The target is a DUF1579 domain-containing protein from Bacteroidota.

Target sequence: MFRSFLLLSLLALASACNNQLPEDITDIIALPENTSLVSYDHSAIQKMQWLAGIWKGEEAGRNIRQSFQFHNNKALEIIKIEGNGDMVSLLFTWQDGRYYYGQNRQWVVTWIGDKDVRFDPRVPGLEPMTWTRLNDNTWHLVRHTPGGDETTVMERTEGMQP

Starting binder sequence: EEEKELYEVTYTRSIDVDEGGKKVRAVTKRRMTMSLQEALDFKKYQTEAIEKLLKELEEDDGDEAVIEFFFRMRRKDEAQ

Computed backbone of the complex, before any changes:
């Protein structure tokens, strides 16, 4: 039982931050533990190894880049340079039988296969999406919108810089 | 002098822990302004600290605490 060490370590991380205001985040102890979601173990993320590397694509007519890097075989660091130039980074980790994606767990993984990963939204207004491996150099991000599927093609590239 | 490219950095870190049979979520959210290199160094520092914490949790008994980290940096215009 190491909750005290965990909390102390997290306080140390928080101490490196100048100002903390958790009040904007009000929804969050409410995550239902035992919905009908599939339960995964830590090893399920290994099926996503095909994402490793650096990829380029286009969203809404603007170039994007994404980097996928695995840490300790248990966490996947995902970095995206969006079309407007913003860099977004998140850690994709196992969380109590689940995997989540996006800020504040906006998406939950509902399928992990050898060639695809399905994400379903946990908040209104977002669409389900599927990441599908086509070959070693190409994968598709498909957003399942009410008006039909919209696909972003991601192609392997050498670096995050233009 | 070199062009000063300043970045607005926001990050969110959340942790869920089991406190006496109740899950408790603590969330830290911050917004800072820094140079490109400072932002990259900060992201690297946070990522490494979180990796170390995840390893320490694994050595304990696995799955009672979970950590998420989300980081965004956005270039600010100097001409504005």
């Amino acid at each position: 039982m190491f909750r005290s060490f965990l909390l102390l370590s997290l306080l140390a991380l928080a101490s490196a931050c100048n100002n903390q205001l958790p009040e904007d985040i009000t929804d969050i102890i409410a995550l239902p533990e035992n919905t009908s979601l599939v339960s995964y173990d830590h090893s399920a993320i290994q099926k996503m190894q095909w994402l490793a590397g650096i990829w380029k694509g286009e969203e809404a007519g603007r170039n994007i880049r994404q980097s996928f890097q695995f840490h300790n075989n248990k966490a996947l660091e995902i970095i995206k340079i969006e079309g407007n130039g913003d860099m977004v980074s998140l850690l994709f980790t196992w969380q109590d039988g689940r995997y989540y994606y996006g800020q504040n767990r906006q998406w939950v993984v509902t399928w992990i296969g050898d060639k695809d990963v399905r994400f379903d939204p946990r908040v209104p207004g977002l669409e389900p999406m599927t990441w599908t491996r086509l070959n070693d150099n190409t994968w598709h991000l498909v957003r399942h919108t009410p008006g039909g599927d919209e696909t972003t093609v991601m192609e392997r590239t050498e670096g995050m810089q233009p | 002098e070199e062009e000063k490219e300043l970045y607005e950095v926001t990050y969110t870190r959340s942790i869920d822990v089991d406190e006496g049979g109740k899950k408790v979520r603590a969330v830290t959210k911050r917004r800072m302004t820094m140079s490109l290199q400072e932002a990259l160094d900060f992201k690297k520092y946070q990522t490494e600290a979180i990796e170390k914490l995840l390893k320490e949790l694994e050595e304990d008994d696995g799955d009672e605490a979970v950590i998420e980290f989300f980081f965004r940096m956005r270039r600010k215009d100097e001409a504005q």

All structures here are computed, and every verdict on binding comes from a prediction about the interface rather than a measurement.

## Position 43

Problem: K43, in the binder's helix, forms a salt bridge with target E77 and lies against target I79 and S89. Is predicted binding better after K43→H, or not?

Solution: Better, yes, and this variant becomes the running best. H43 gives up the salt bridge, rests on target M87 and S89, and hydrogen-bonds to S89. A compact polar ring may suit this spot, though the pose also shifts, bringing hydrogen bonds from binder E58 to target N72 and binder R75 to target D86 while others disappear.

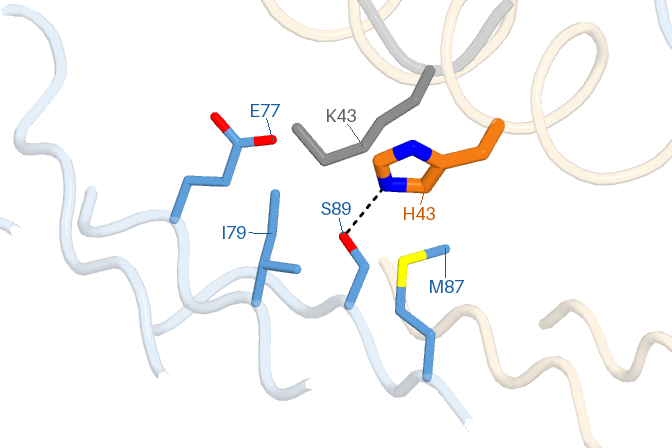
K43→H near target E77, I79, M87 and S89, with the old side chain gray, the new one orange and target residues blue. Throughout, dashed lines are the polar contacts of just the one model drawn; the text goes by what most predictions agree on, which may be fewer bonds.

## Position 70

Problem: F70, on the binder's third strand, sits against target V88, L90, G102 and Q103. Is F70→R favourable or unfavourable for predicted binding?

Solution: Very unfavourable. No reliable pose emerges, probably because a flexible, charged side chain is a poor match for the hydrophobic V88 and L90.

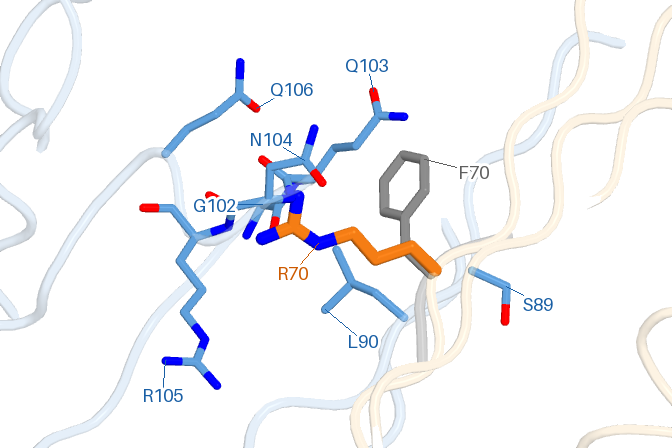
F70→R laid onto the earlier pose, near target L90, G102, Q103 and R105.

## Positions 46 and 70

Problem: Binder Q46, in the helix, grazes target L13 and C17, while F70 covers the target's V88/L90 patch. In what direction, if any, would Q46→M with F70→W move predicted binding?

Solution: Downward. The pose shifts, M46 finds no lasting partner, and W70 keeps target V88, L90 and Q103 but loses G102. The larger ring may fit less well, although either substitution could be responsible.

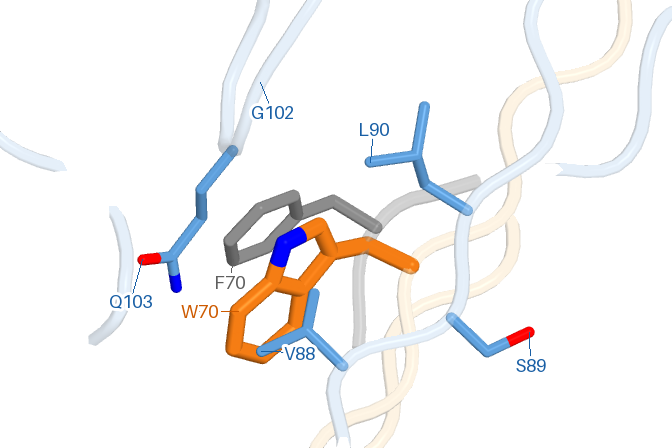
F70→W beside target V88, L90, G102 and Q103.

## Positions 32 and 70

Problem: Binder M32, on the second strand, brushes target Q20 and L21, and F70 rests on the same patch as before. Is the effect of M32→A with F70→Q on predicted affinity positive, negative, or null?

Solution: Strongly negative, with no dependable placement of the binder. Putting a polar amide against hydrophobic residues is a likely cause, but M32→A may contribute.

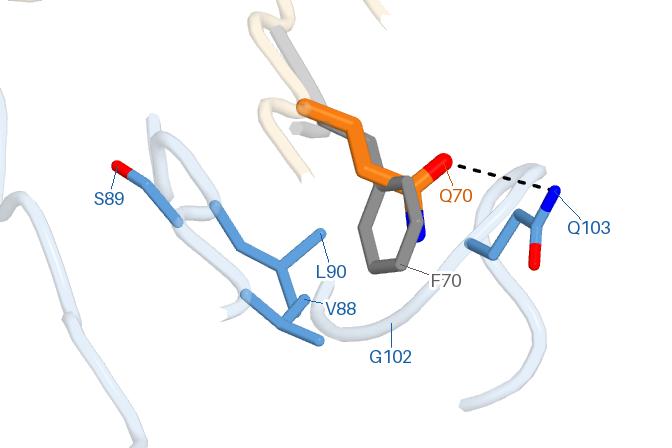
F70→Q beside target V88, L90, G102 and Q103.

## Position 71

Problem: Binder F71, on the third strand, lies over target M87 and S89 and pairs its backbone with S89. Does F71→Q give the target a stronger predicted partner than the running best?

Solution: No, a far weaker one, with an uncertain pose. Glutamine can make the same backbone hydrogen bond, so the loss probably reflects the ring's role in packing or in steadying the strand.

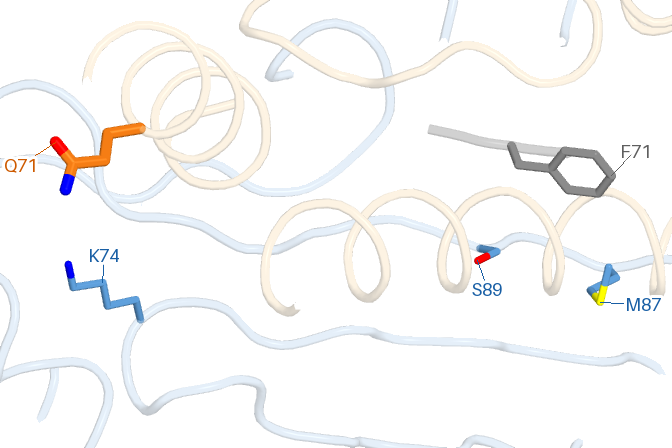
F71→Q laid onto the earlier pose, near target K74, M87 and S89.

## Positions 51 and 69

Problem: In the binder's helix, E51 touches target H71 and sits near the like-charged target E77. On the third strand, F69 contacts target S89 and L91, pairing its backbone with L91. Is E51→N with F69→Y bad news for predicted binding?

Solution: No, it is neutral news, and the running best stays. N51 still touches H71, while Y69 keeps the backbone pairing and rests on target L90 and L91. Both substitutions seem tolerated, though opposing effects could cancel.

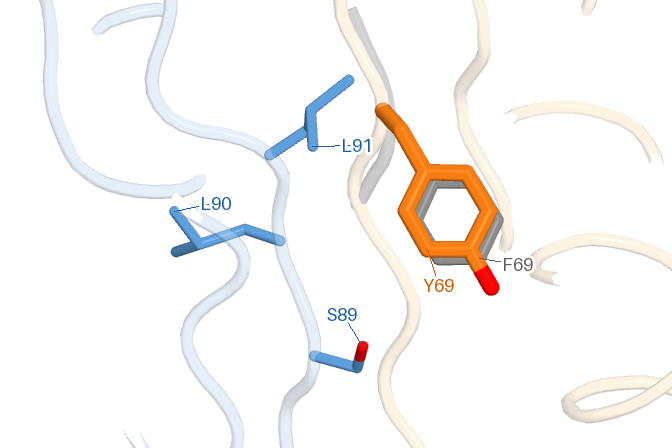
F69→Y beside target S89, L90 and L91.

## Position 70

Problem: Binder F70 spans target V88, L90, G102 and Q103. Is predicted binding better after F70→S, or not?

Solution: It is much worse, and no convincing complex forms in the model. Serine is small and uncharged, so together with the arginine result this suggests that the patch needs hydrophobic cover.

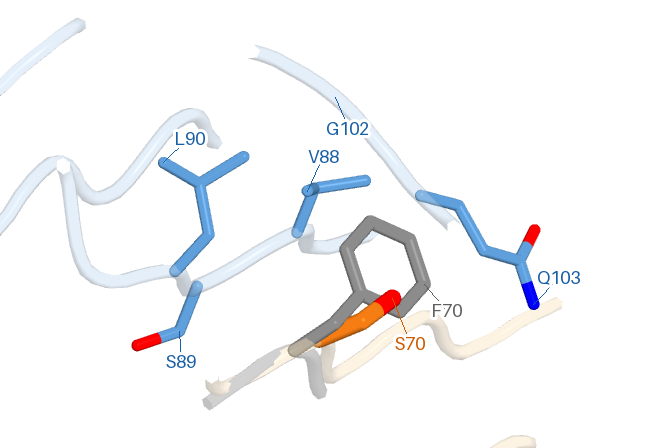
F70→S laid onto the earlier pose, near target V88, L90, G102 and Q103.

## Positions 7 and 56

Problem: Binder Y7, on the first strand, skims target N84 and G85, and E56, in the helix, skims target F5. Is Y7→E with E56→S favourable or unfavourable for predicted binding?

Solution: Very unfavourable, leaving no trustworthy pose. Such light contacts do not explain the drop; either substitution might disturb the binder's own fold.

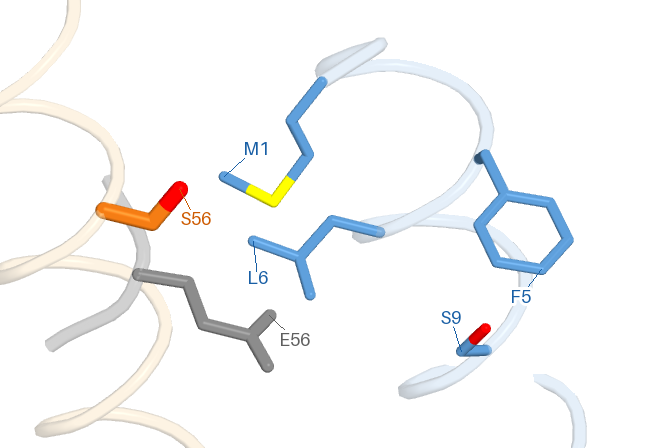
E56→S near target M1, F5, L6 and S9.

## Positions 38 and 71

Problem: Binder E38, in the helix, has no consistent target contact, while F71 lies on target M87 and S89. In what direction, if any, would E38→G with F71→Q move predicted binding?

Solution: Sharply downward, with the pose unresolved. F71→Q does this alone, so the variant says little about the glycine.

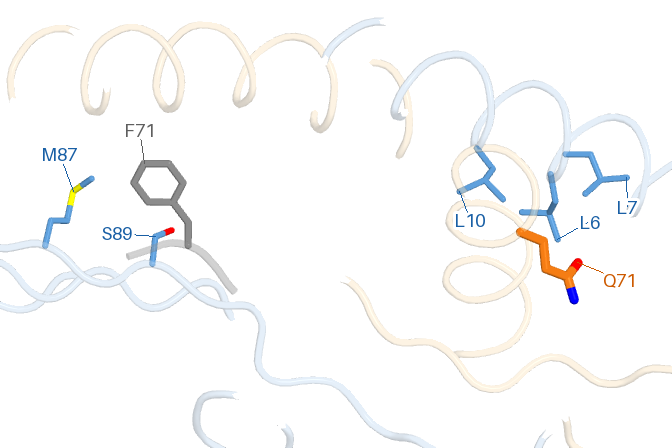
F71→Q laid onto the earlier pose, near target L6, L7, L10, M87 and S89.

## Position 27

Problem: Binder V27, on the second strand, makes no lasting contact with the target in the running best. Is the effect of V27→L on predicted affinity positive, negative, or null?

Solution: Essentially null, so V27 stays. Leucine finds no regular partner either, which probably explains the indifference, although binder E58 loses its hydrogen bond to target N72.

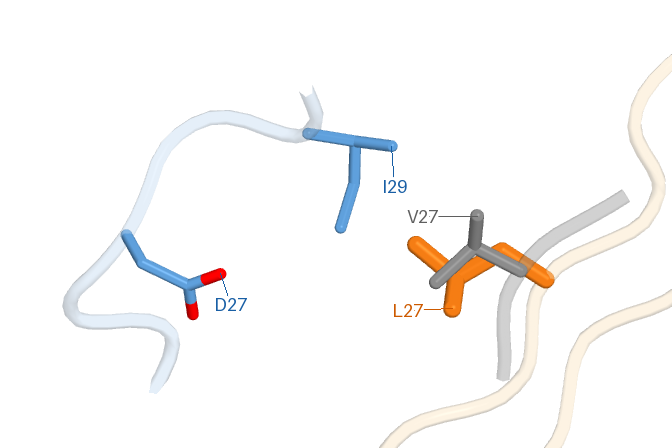
V27→L with target D27 and I29.

## Positions 31 and 71

Problem: Binder R31, on the second strand, has no settled target contact, and F71 covers target M87 and S89. Does R31→M with F71→M give the target a stronger predicted partner?

Solution: No, a much weaker one. M31 remains unengaged, and M71 keeps the backbone bond to S89 but loses the side-chain packing. The pose shifts, and binder H43 leaves M87. Hydrophobicity alone may be insufficient at 71, though R31→M clouds that inference.

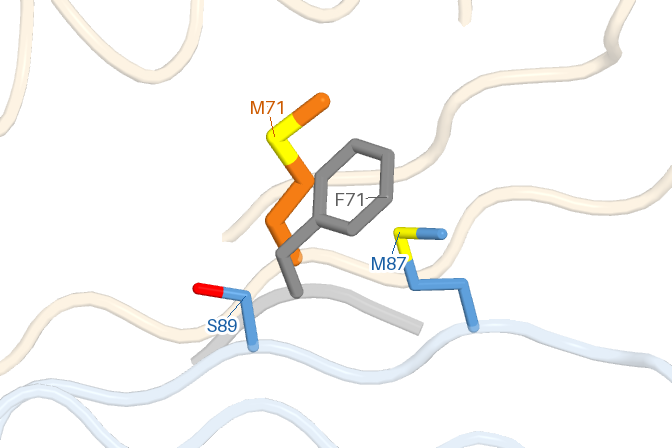
F71→M beside target M87 and S89.

## Positions 25 and 64

Problem: Binder R25, on the second strand, sits near target R105, another positive charge. Binder E64, in a loop, has no persistent target contact. Is R25→S with E64→N bad news for predicted binding?

Solution: No, good news: predicted binding rises, and both substitutions enter the running best. Neither new residue engages the target consistently. Relief of repulsion from R105 is a plausible reason, but neither substitution is tested alone.

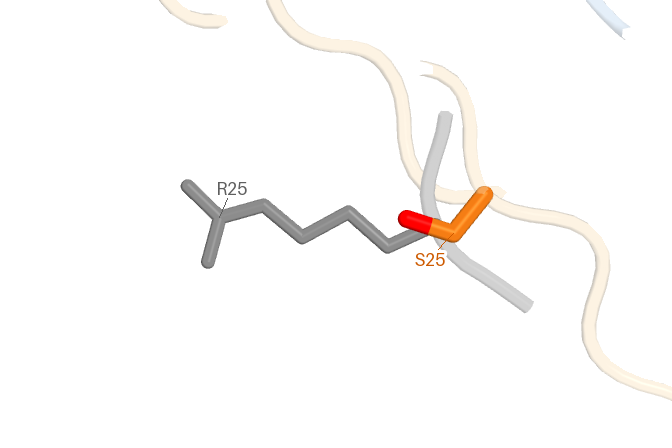
R25→S with the old binder laid onto the new pose and no target residue close enough to draw.

## Positions 7 and 75

Problem: Binder Y7 lightly touches target N84, G85 and D86. Binder R75, on the third strand, hydrogen-bonds to the backbone of N84 and through its own backbone to D86. Is predicted binding better after Y7→T with R75→K, or not?

Solution: It is far worse. T7 loses touch and K75 only grazes D86, and new salt bridges from binder R72 and R74 fail to compensate. Lysine may not reproduce arginine's hydrogen bonding, but Y7 could matter too, since both variants replacing it fare badly.

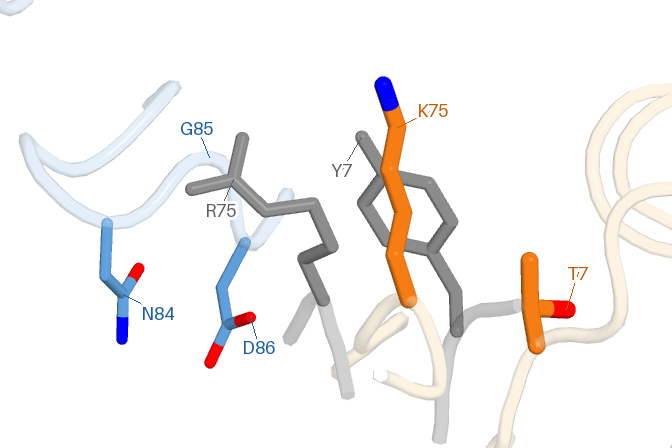
R75→K and Y7→T near target N84, G85 and D86.

## Positions 66 and 73

Problem: On the binder's third strand, V66 touches target Q95, while M73 rests on target M87 and pairs with its backbone. Is V66→S with M73→R favourable or unfavourable for predicted binding?

Solution: Very unfavourable, with no credible pose. Arginine puts a charge beside the hydrophobic M87, and serine favours strands less than valine does; either could unsettle the pairing.

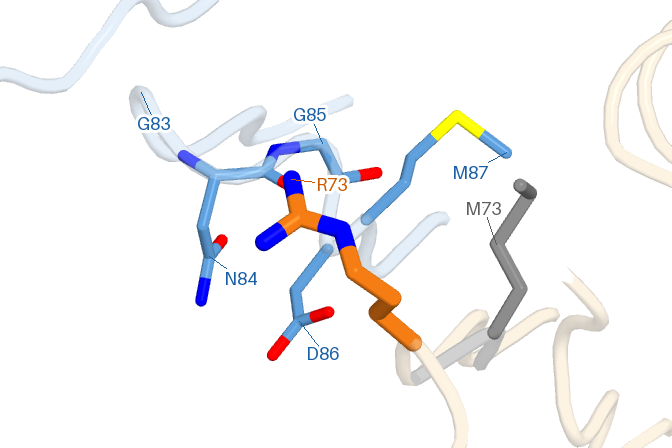
M73→R laid onto the earlier pose, near target N84, G85, D86 and M87.

## Positions 50 and 51

Problem: In the binder's helix, I50 just reaches target L91, and E51 touches target H71 near the negative target E77. In what direction, if any, would I50→V with E51→R move predicted binding?

Solution: Upward, and both join the running best. V50 settles against L91, as does binder F69, while R51 keeps H71 and forms a salt bridge with E77. Turning repulsion into attraction probably helps, given that the variant with uncharged N51 brings no gain, but valine's share cannot be separated.

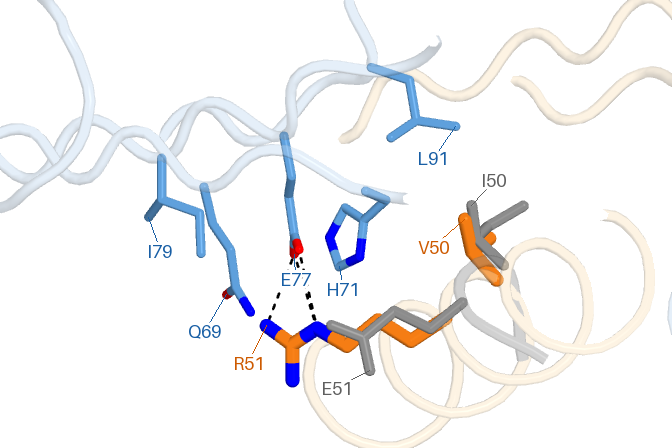
E51→R and I50→V near target H71, E77, I79 and L91.

## Positions 63 and 73

Problem: Binder D63, in a loop, brushes target H42 and K74, and M73 lies against target M87. Is the effect of D63→E with M73→R on predicted affinity positive, negative, or null?

Solution: Strongly negative, with no reliable pose. D63→E is conservative, and both variants carrying M73→R fare badly, so suspicion falls on the arginine, though it is never tested alone.

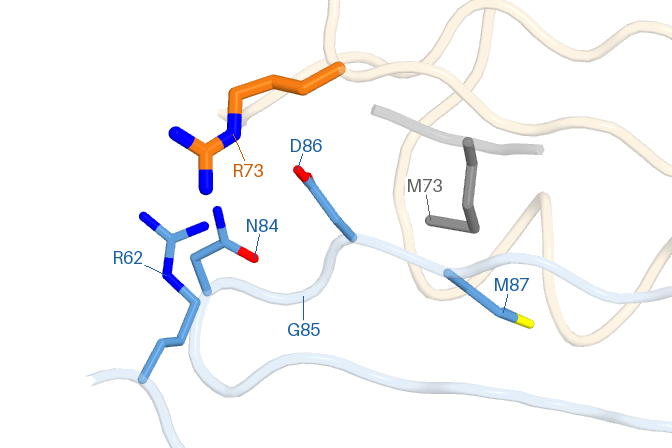
M73→R laid onto the earlier pose, near target R62, N84, D86 and M87.

## Position 68

Problem: Binder E68, on the third strand, forms a salt bridge with target R105. Does E68→D give the target a stronger predicted partner?

Solution: No, a roughly equivalent one, so E68 stays. Aspartate keeps the salt bridge, suggesting that either side-chain length will serve.

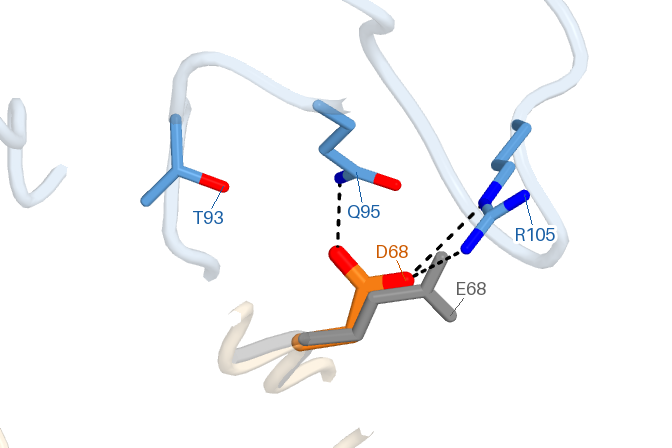
E68→D near target T93, Q95 and R105.

## What the predictions favour

The overall best carries R25→S, K43→H, I50→V, E51→R and E64→N. It has a confidently modelled interface and is predicted to bind far better than the starting design.

Final binder sequence: EEEKELYEVTYTRSIDVDEGGKKVSAVTKRRMTMSLQEALDFHKYQTEAVRKLLKELEEDDGDNAVIEFFFRMRRKDEAQ

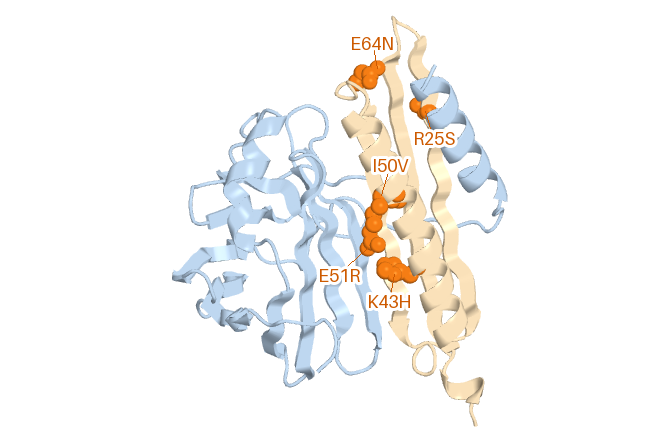
The final complex, with the target pale blue, the binder pale orange and side chains that differ from the start as orange spheres.

The predictions favour a binder strand whose backbone at 69, 71 and 73 pairs with target L91, S89 and M87. Along it, they favour an aromatic residue at 69, phenylalanine at 70 over target V88 and L90, phenylalanine at 71, and probably methionine at 73. Either acidic residue at 68 can meet target R105.

In the binder's helix, they favour histidine at 43 against target M87 and S89, and the combination of valine at 50 by target L91 with arginine at 51 by target E77.

They argue against polar or charged replacements at 70, glutamine at 71 and probably arginine at 73. Even tryptophan at 70 and methionine at 71 appear only in weaker variants. More tentatively, they favour keeping binder Y7 and R75 and avoiding like charges near target E77 and R105.